# Fitting an antibody to a mixed hydrophobic and acidic surface

How do you cover a greasy patch of protein when charged groups crowd its edges? Burying hydrocarbon pays, but any polar group buried with it needs a new partner. That is the problem posed by this site on the isopropylmalate isomerase large subunit from Lentisphaera.

Here is the target sequence: MTINFNGKAMSFDSALSIAELLAYVEVDSQRMGIALCLNLEVLPKETWDNTLLSDQDRIDLVVAAPGG

And here is our starting antibody Fv: VH: EVQLQQSGAELVKPGASVKLSCTASGFTISSYIIHWVKQRPEQGLEWIGRILLFTGNTKYDPKFQGKATITADTSSNSAYLQLSSLTSEDTAVYYCSRLNPKNIIDYWGQGTLVTVSA VL: DIQMTQSPSSLSASLGGKVTITCKASQDIENYLAWYQHKPGKGPRLLIHYASTLQPGIPSRFSGSGSGRDYSFSISNLEPEDIATYYCLQLYSSPTFGGGTKLEIK

Nothing here has been made or tested; structures and binding effects alike are predictions. Numbering runs sequentially along each chain, not by an antibody scheme. Binder residues carry their chain name, heavy or light, and unlabelled residues are the target's. We compare each variant with the working design, the best so far.

## The hydrophobic patch and its rim

We begin with heavy Ile33Trp + Phe54Leu. The isoleucine rests on Tyr24 and bonds to it through its backbone; the phenylalanine covers Phe5, Lys8, Met10 and Val25. Applied to this binder, the pair is predicted to be beneficial for binding, and it becomes the working design. Tryptophan adds a hydrogen bond to the Tyr24 backbone and reaches Glu26. Leucine gives up Phe5 and Val25 but gains a backbone bond to Lys8. The added bonds may explain the gain, though we cannot divide the credit.

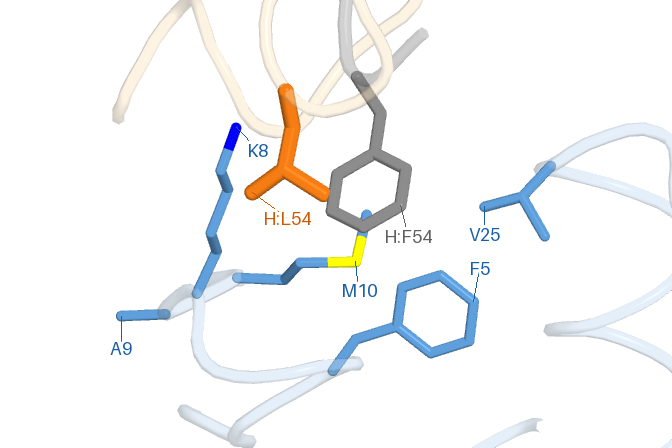
Heavy Phe54Leu beside Phe5, Lys8, Met10 and Val25, with the old side chain gray, the new one orange and target residues blue. The close-ups each come from a single predicted structure, whose polar contacts are dashed; some don't hold up in repeat predictions, and the text doesn't count them.

Next comes heavy Arg50Gln + Lys102Tyr. The arginine forms a salt bridge with Glu26; the lysine forms one with Glu20 and bonds to the Ala15 backbone. There is reason to expect much weaker binding. No reliable binding position emerges, perhaps because two charge pairs disappear at once.

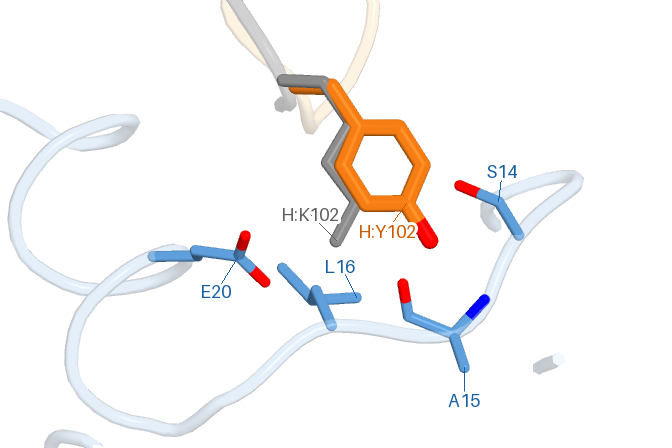
Heavy Lys102Tyr near Ala15 and Glu20, overlaid on the earlier pose.

In heavy Thr28Gln + Ser31Ile, the threonine only grazes Ser11, while the serine contacts Met10 and Ser11 and bonds to the latter's backbone. The prediction: a much worse binder. Glutamine brushes Ala9. Isoleucine keeps the packing and gains a backbone bond to Tyr24, but the Ser11 bond goes, as do those from heavy Tyr32 to Asp13 and heavy Leu54 to Lys8. The strand's edge probably prefers a small hydroxyl to hydrocarbon.

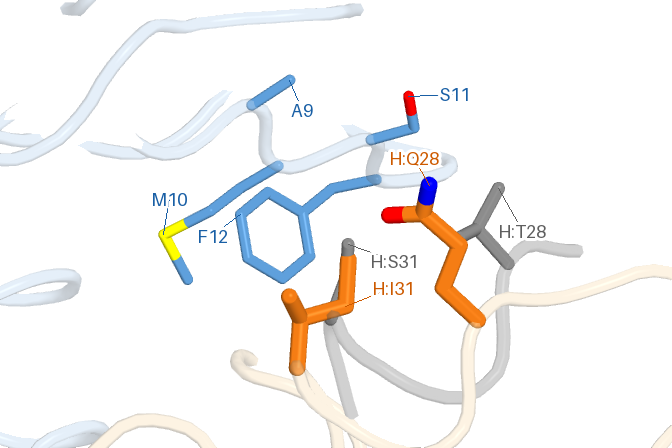
Heavy Thr28Gln + Ser31Ile along Ala9 to Phe12.

Heavy Arg50Asn + Thr55Tyr replaces the partner of Glu26 and a threonine touching Val25. This is predicted to be strongly detrimental, and the complex becomes uncertain. Short, neutral asparagine cannot supply the salt bridge, which may be the cost.

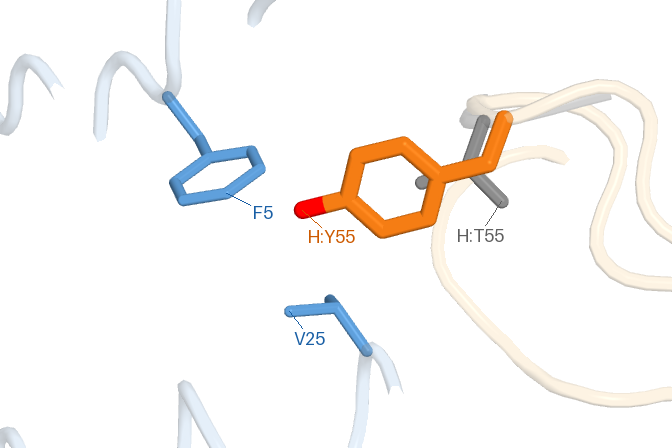
Heavy Thr55Tyr near Phe5 and Val25, overlaid on the earlier pose.

## Around the target's Tyr24 and Asp13

Now consider heavy Leu52Tyr + Pro101Arg. The leucine lies against Val25, and the proline nestles among Phe12, Leu16 and Tyr24. We should expect far weaker binding. The antibody finds no convincing placement; a long, charged side chain plausibly suits the proline's greasy niche poorly.

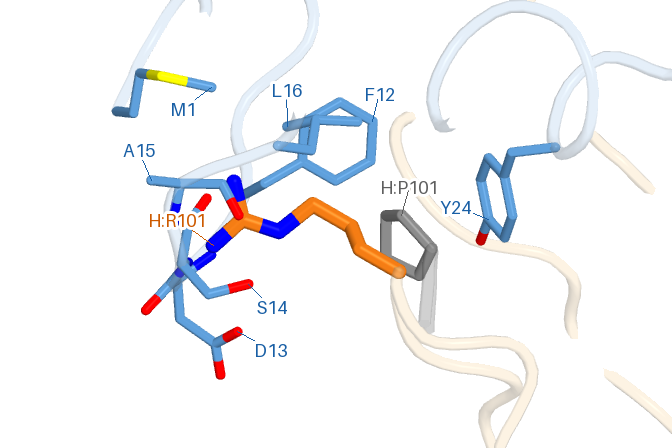
Heavy Pro101Arg among Phe12, Leu16 and Tyr24, overlaid on the earlier pose.

Heavy Trp33Ile + Lys102Arg restores the original isoleucine in place of the ring on Tyr24 and Glu26, and alters the partner of Glu20 and Ala15. The forecast: a much worse binder, with no dependable new contacts. Arginine preserves the charge, so its shape or the missing indole may be responsible.

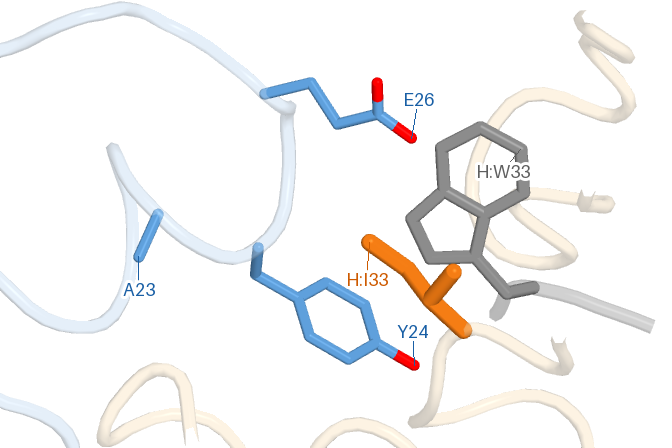
Heavy Trp33Ile beside Ala23, Tyr24 and Glu26.

Heavy Trp33Val + Leu54Glu changes that same ring and the leucine on Lys8 and Met10. The pair is predicted to harm binding greatly, leaving the arrangement unresolved. Valine probably covers too little of Tyr24, and glutamate brings charge toward Met10, even if Lys8 offers a possible partner.

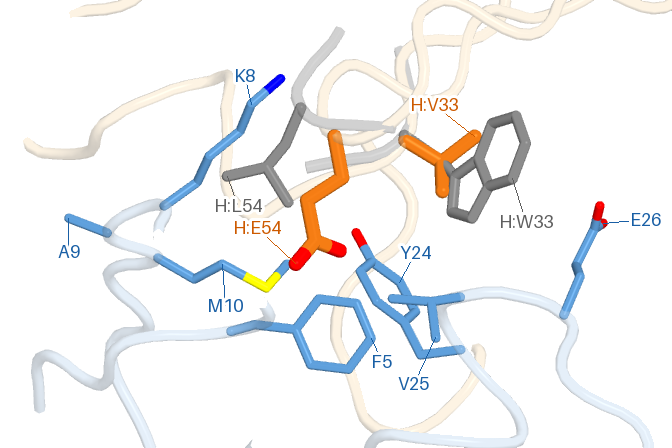
Heavy Trp33Val + Leu54Glu near Lys8, Met10 and Tyr24, overlaid on the earlier pose.

With heavy Thr28Glu + Arg98Met, we replace a glancing contact with Ser11 and a salt bridge with Asp13. There is reason to expect much weaker binding. The docking is uncertain, but removing a positive charge while adding a negative one seems ill-suited to an acidic loop.

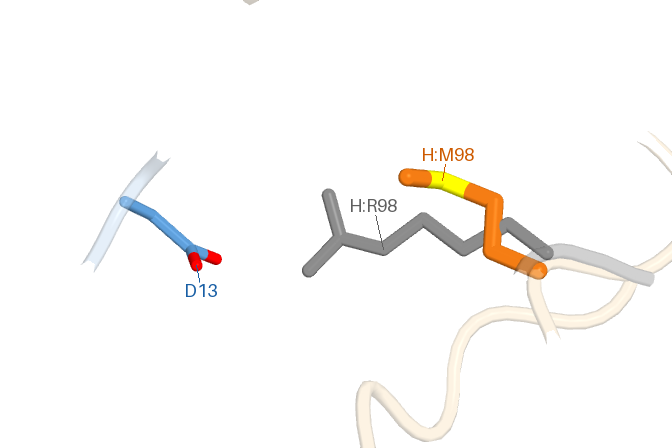
Heavy Arg98Met beside Asp13, overlaid on the earlier pose.

Heavy Asn100Pro + Pro101Phe moves the proline back one place. The asparagine skims Tyr24, and the original proline touches Phe12, Leu16 and Tyr24. The prediction: a worse binder. The new proline makes no lasting contact, phenylalanine sits on Ala23 and Tyr24, and heavy Ile104 takes over the niche. Heavy Leu99 loses its bond to Tyr24, heavy Lys102 its bond to Ala15, and heavy Thr55 its touch on Val25. The loop apparently rearranges, recovering packing at the expense of hydrogen bonds.

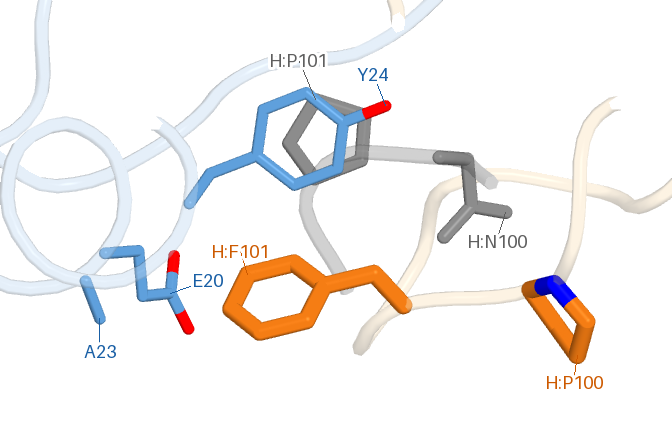
Heavy Asn100Pro + Pro101Phe near Glu20, Ala23 and Tyr24, with the earlier binder overlaid on the new pose.

Heavy Leu99Phe + Pro101Arg alters the niche proline and a leucine that lies against Tyr24 and bonds to it through its backbone. This is predicted to be highly detrimental. No trustworthy complex results; extra bulk and charge may both disturb the fit around Tyr24.

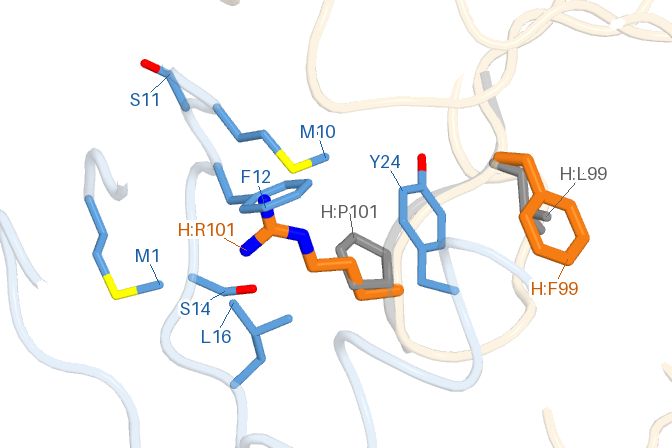
Heavy Leu99Phe + Pro101Arg near Phe12, Leu16 and Tyr24, overlaid on the earlier pose.

Heavy Thr55Ser + Leu99Phe trims the threonine on Val25 and enlarges the leucine on Tyr24. We should expect far weaker binding, with no clear docking position. Serine removes only a methyl group, so suspicion falls on phenylalanine, though neither change is isolated.

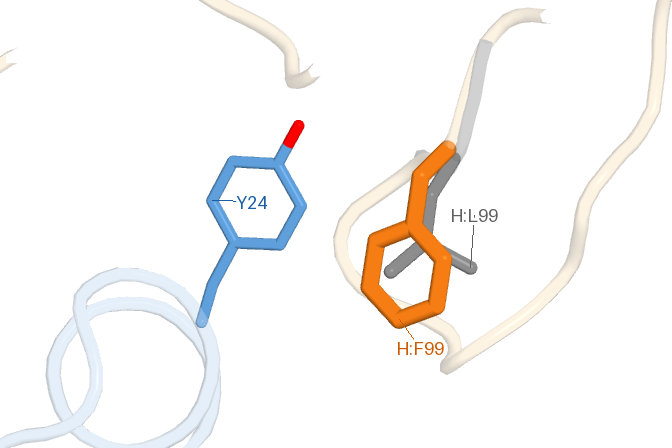
Heavy Leu99Phe beside Tyr24, overlaid on the earlier pose.

Heavy Trp33Ile + Lys102Ser again replaces the ring on Tyr24 and the lysine reaching Glu20 and Ala15. The forecast: a much worse binder, whose placement is doubtful. Losing the indole's surface and hydrogen bond is a plausible common thread.

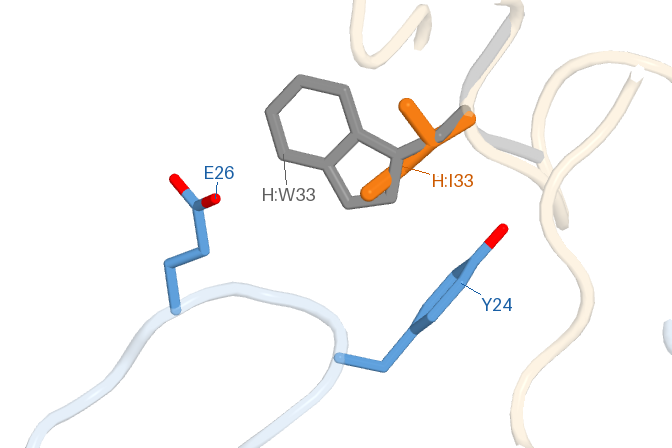
Heavy Trp33Ile beside Tyr24 and Glu26, overlaid on the earlier pose.

## Along the target's Val25 and Met10

Heavy Leu52Ser + Leu99Pro changes the leucines on Val25 and Tyr24. The pair is predicted to be very damaging to binding, and yields no credible complex. Serine offers little hydrophobic cover, while proline lacks a backbone NH and may reshape the loop.

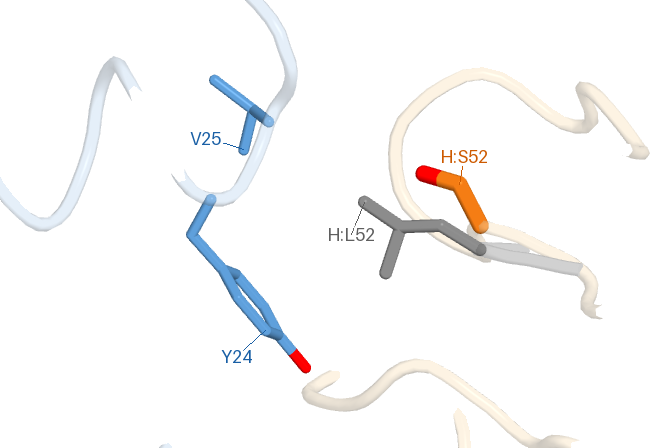
Heavy Leu52Ser near Tyr24 and Val25, overlaid on the earlier pose.

In heavy Leu54Arg + Leu99Ile, the first leucine contacts Lys8 and Met10, and the second Tyr24. There is reason to expect much weaker binding. The geometry stays unsettled; arginine could repel Lys8, and isoleucine's branching could crowd the backbone near Tyr24.

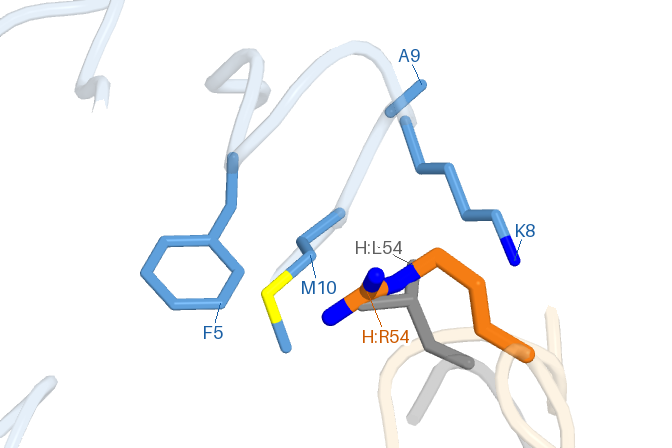
Heavy Leu54Arg near Phe5, Lys8 and Met10, overlaid on the earlier pose.

Heavy Trp33Tyr + Leu54Gly swaps the ring on Tyr24 and Glu26 and removes the side chain on Lys8 and Met10. The prediction: a much worse binder. The antibody docks differently, with tyrosine bonding to the Asp49 backbone and touching the target's Asn50 and Leu52, while glycine grazes Ser14. Too little may remain to anchor the original arrangement.

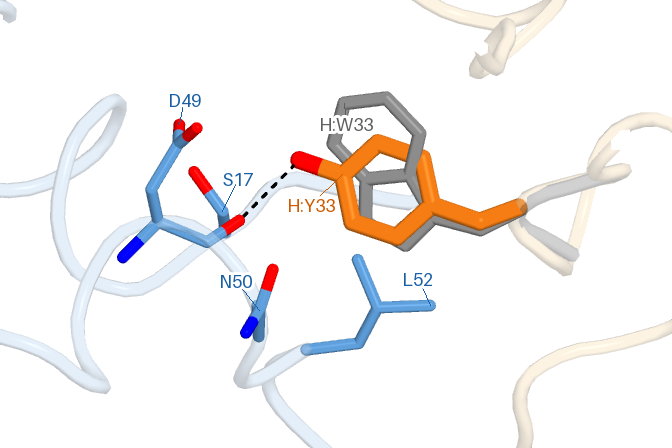
Heavy Trp33Tyr near the target's Asp49, Asn50 and Leu52, with the earlier binder overlaid on the new pose.

Heavy Ser31Ile + Leu52Tyr revisits the serine bonded to Ser11 and the leucine on Val25. This is predicted to be strongly detrimental, with no well-defined interface. The lost hydroxyl and the bulkier ring could each contribute.

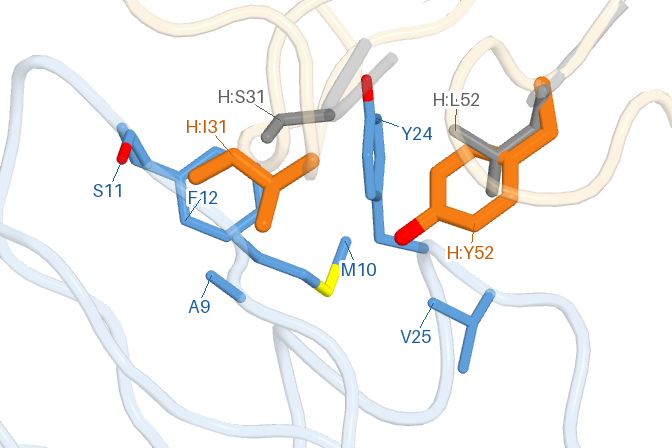
Heavy Ser31Ile + Leu52Tyr near Ser11, Tyr24 and Val25, overlaid on the earlier pose.

Heavy Leu54Val + Asn57Gly shortens the leucine on Lys8 and Met10 and removes an asparagine that brushes Val25 and Glu26. We should expect far weaker binding. No firm placement emerges, and these modest contacts do not explain so large an effect.

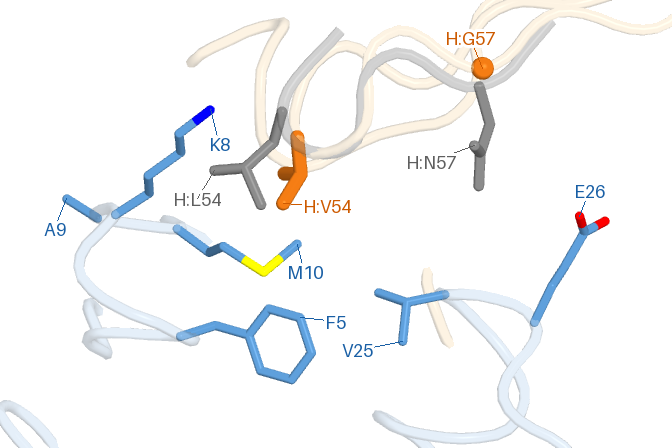
Heavy Leu54Val + Asn57Gly near Lys8, Met10, Val25 and Glu26, overlaid on the earlier pose.

Heavy Thr55Phe + Lys102Gln replaces the threonine on Val25 and the lysine paired with Glu20 and bonded to Ala15. The forecast: a better binder, and we carry both changes forward. Phenylalanine spans Phe5, Lys8, Met10 and Val25, the patch heavy Phe54 originally covered. Glutamine keeps the Ala15 backbone bond and adds one to Ser14. The Glu20 salt bridge and heavy Leu54's bond to Lys8 both go, so the broader packing and new hydrogen bond presumably outweigh them.

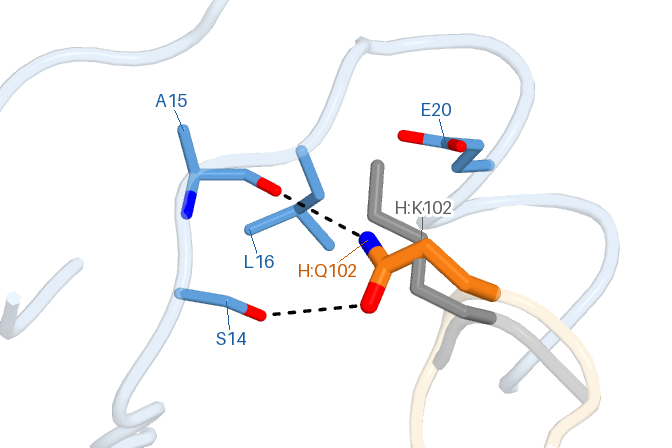
Heavy Lys102Gln beside Ser14, Ala15, Leu16 and Glu20.

## The whole interface

The best design carries heavy Ile33Trp + Phe54Leu + Thr55Phe + Lys102Gln. It is predicted to bind far better than the start, with moderate confidence in the modelled interface.

Its sequence is: VH: EVQLQQSGAELVKPGASVKLSCTASGFTISSYWIHWVKQRPEQGLEWIGRILLLFGNTKYDPKFQGKATITADTSSNSAYLQLSSLTSEDTAVYYCSRLNPQNIIDYWGQGTLVTVSA VL: DIQMTQSPSSLSASLGGKVTITCKASQDIENYLAWYQHKPGKGPRLLIHYASTLQPGIPSRFSGSGSGRDYSFSISNLEPEDIATYYCLQLYSSPTFGGGTKLEIK

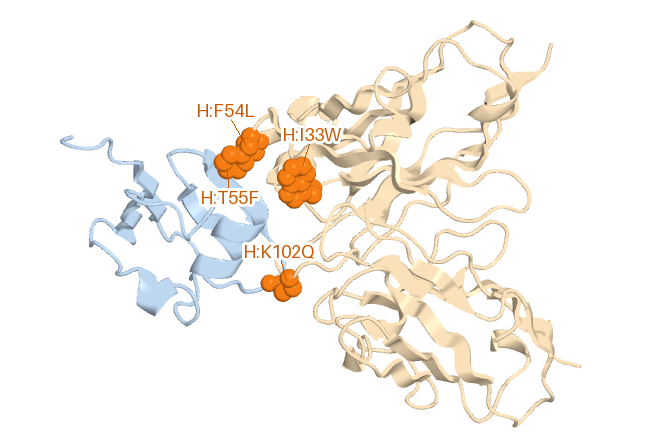
The final complex, with the target pale blue, the binder pale orange and side chains that differ from the start as orange spheres.

So what does this target want? Because changes always come in pairs, preferences at single positions remain inferences. The predictions favor a hydrophobic core built by the heavy chain: tryptophan at 33, leucine at 99 and proline at 101 around Tyr24, with leucines at 52 and 54 and phenylalanine at 55 covering the patch from Val25 to Met10.

At the rim, they favor heavy Arg50 against Glu26, heavy Arg98 and Tyr32 against Asp13, and a small hydroxyl at heavy 31 for the Ser11 backbone. At heavy 102, neutral glutamine serves alongside heavy Phe55, so the Glu20 salt bridge appears dispensable. The predictions argue against shrinking the tryptophan, putting charge at heavy 54 or 101, disturbing the loop at heavy 99 to 101, or removing either arginine.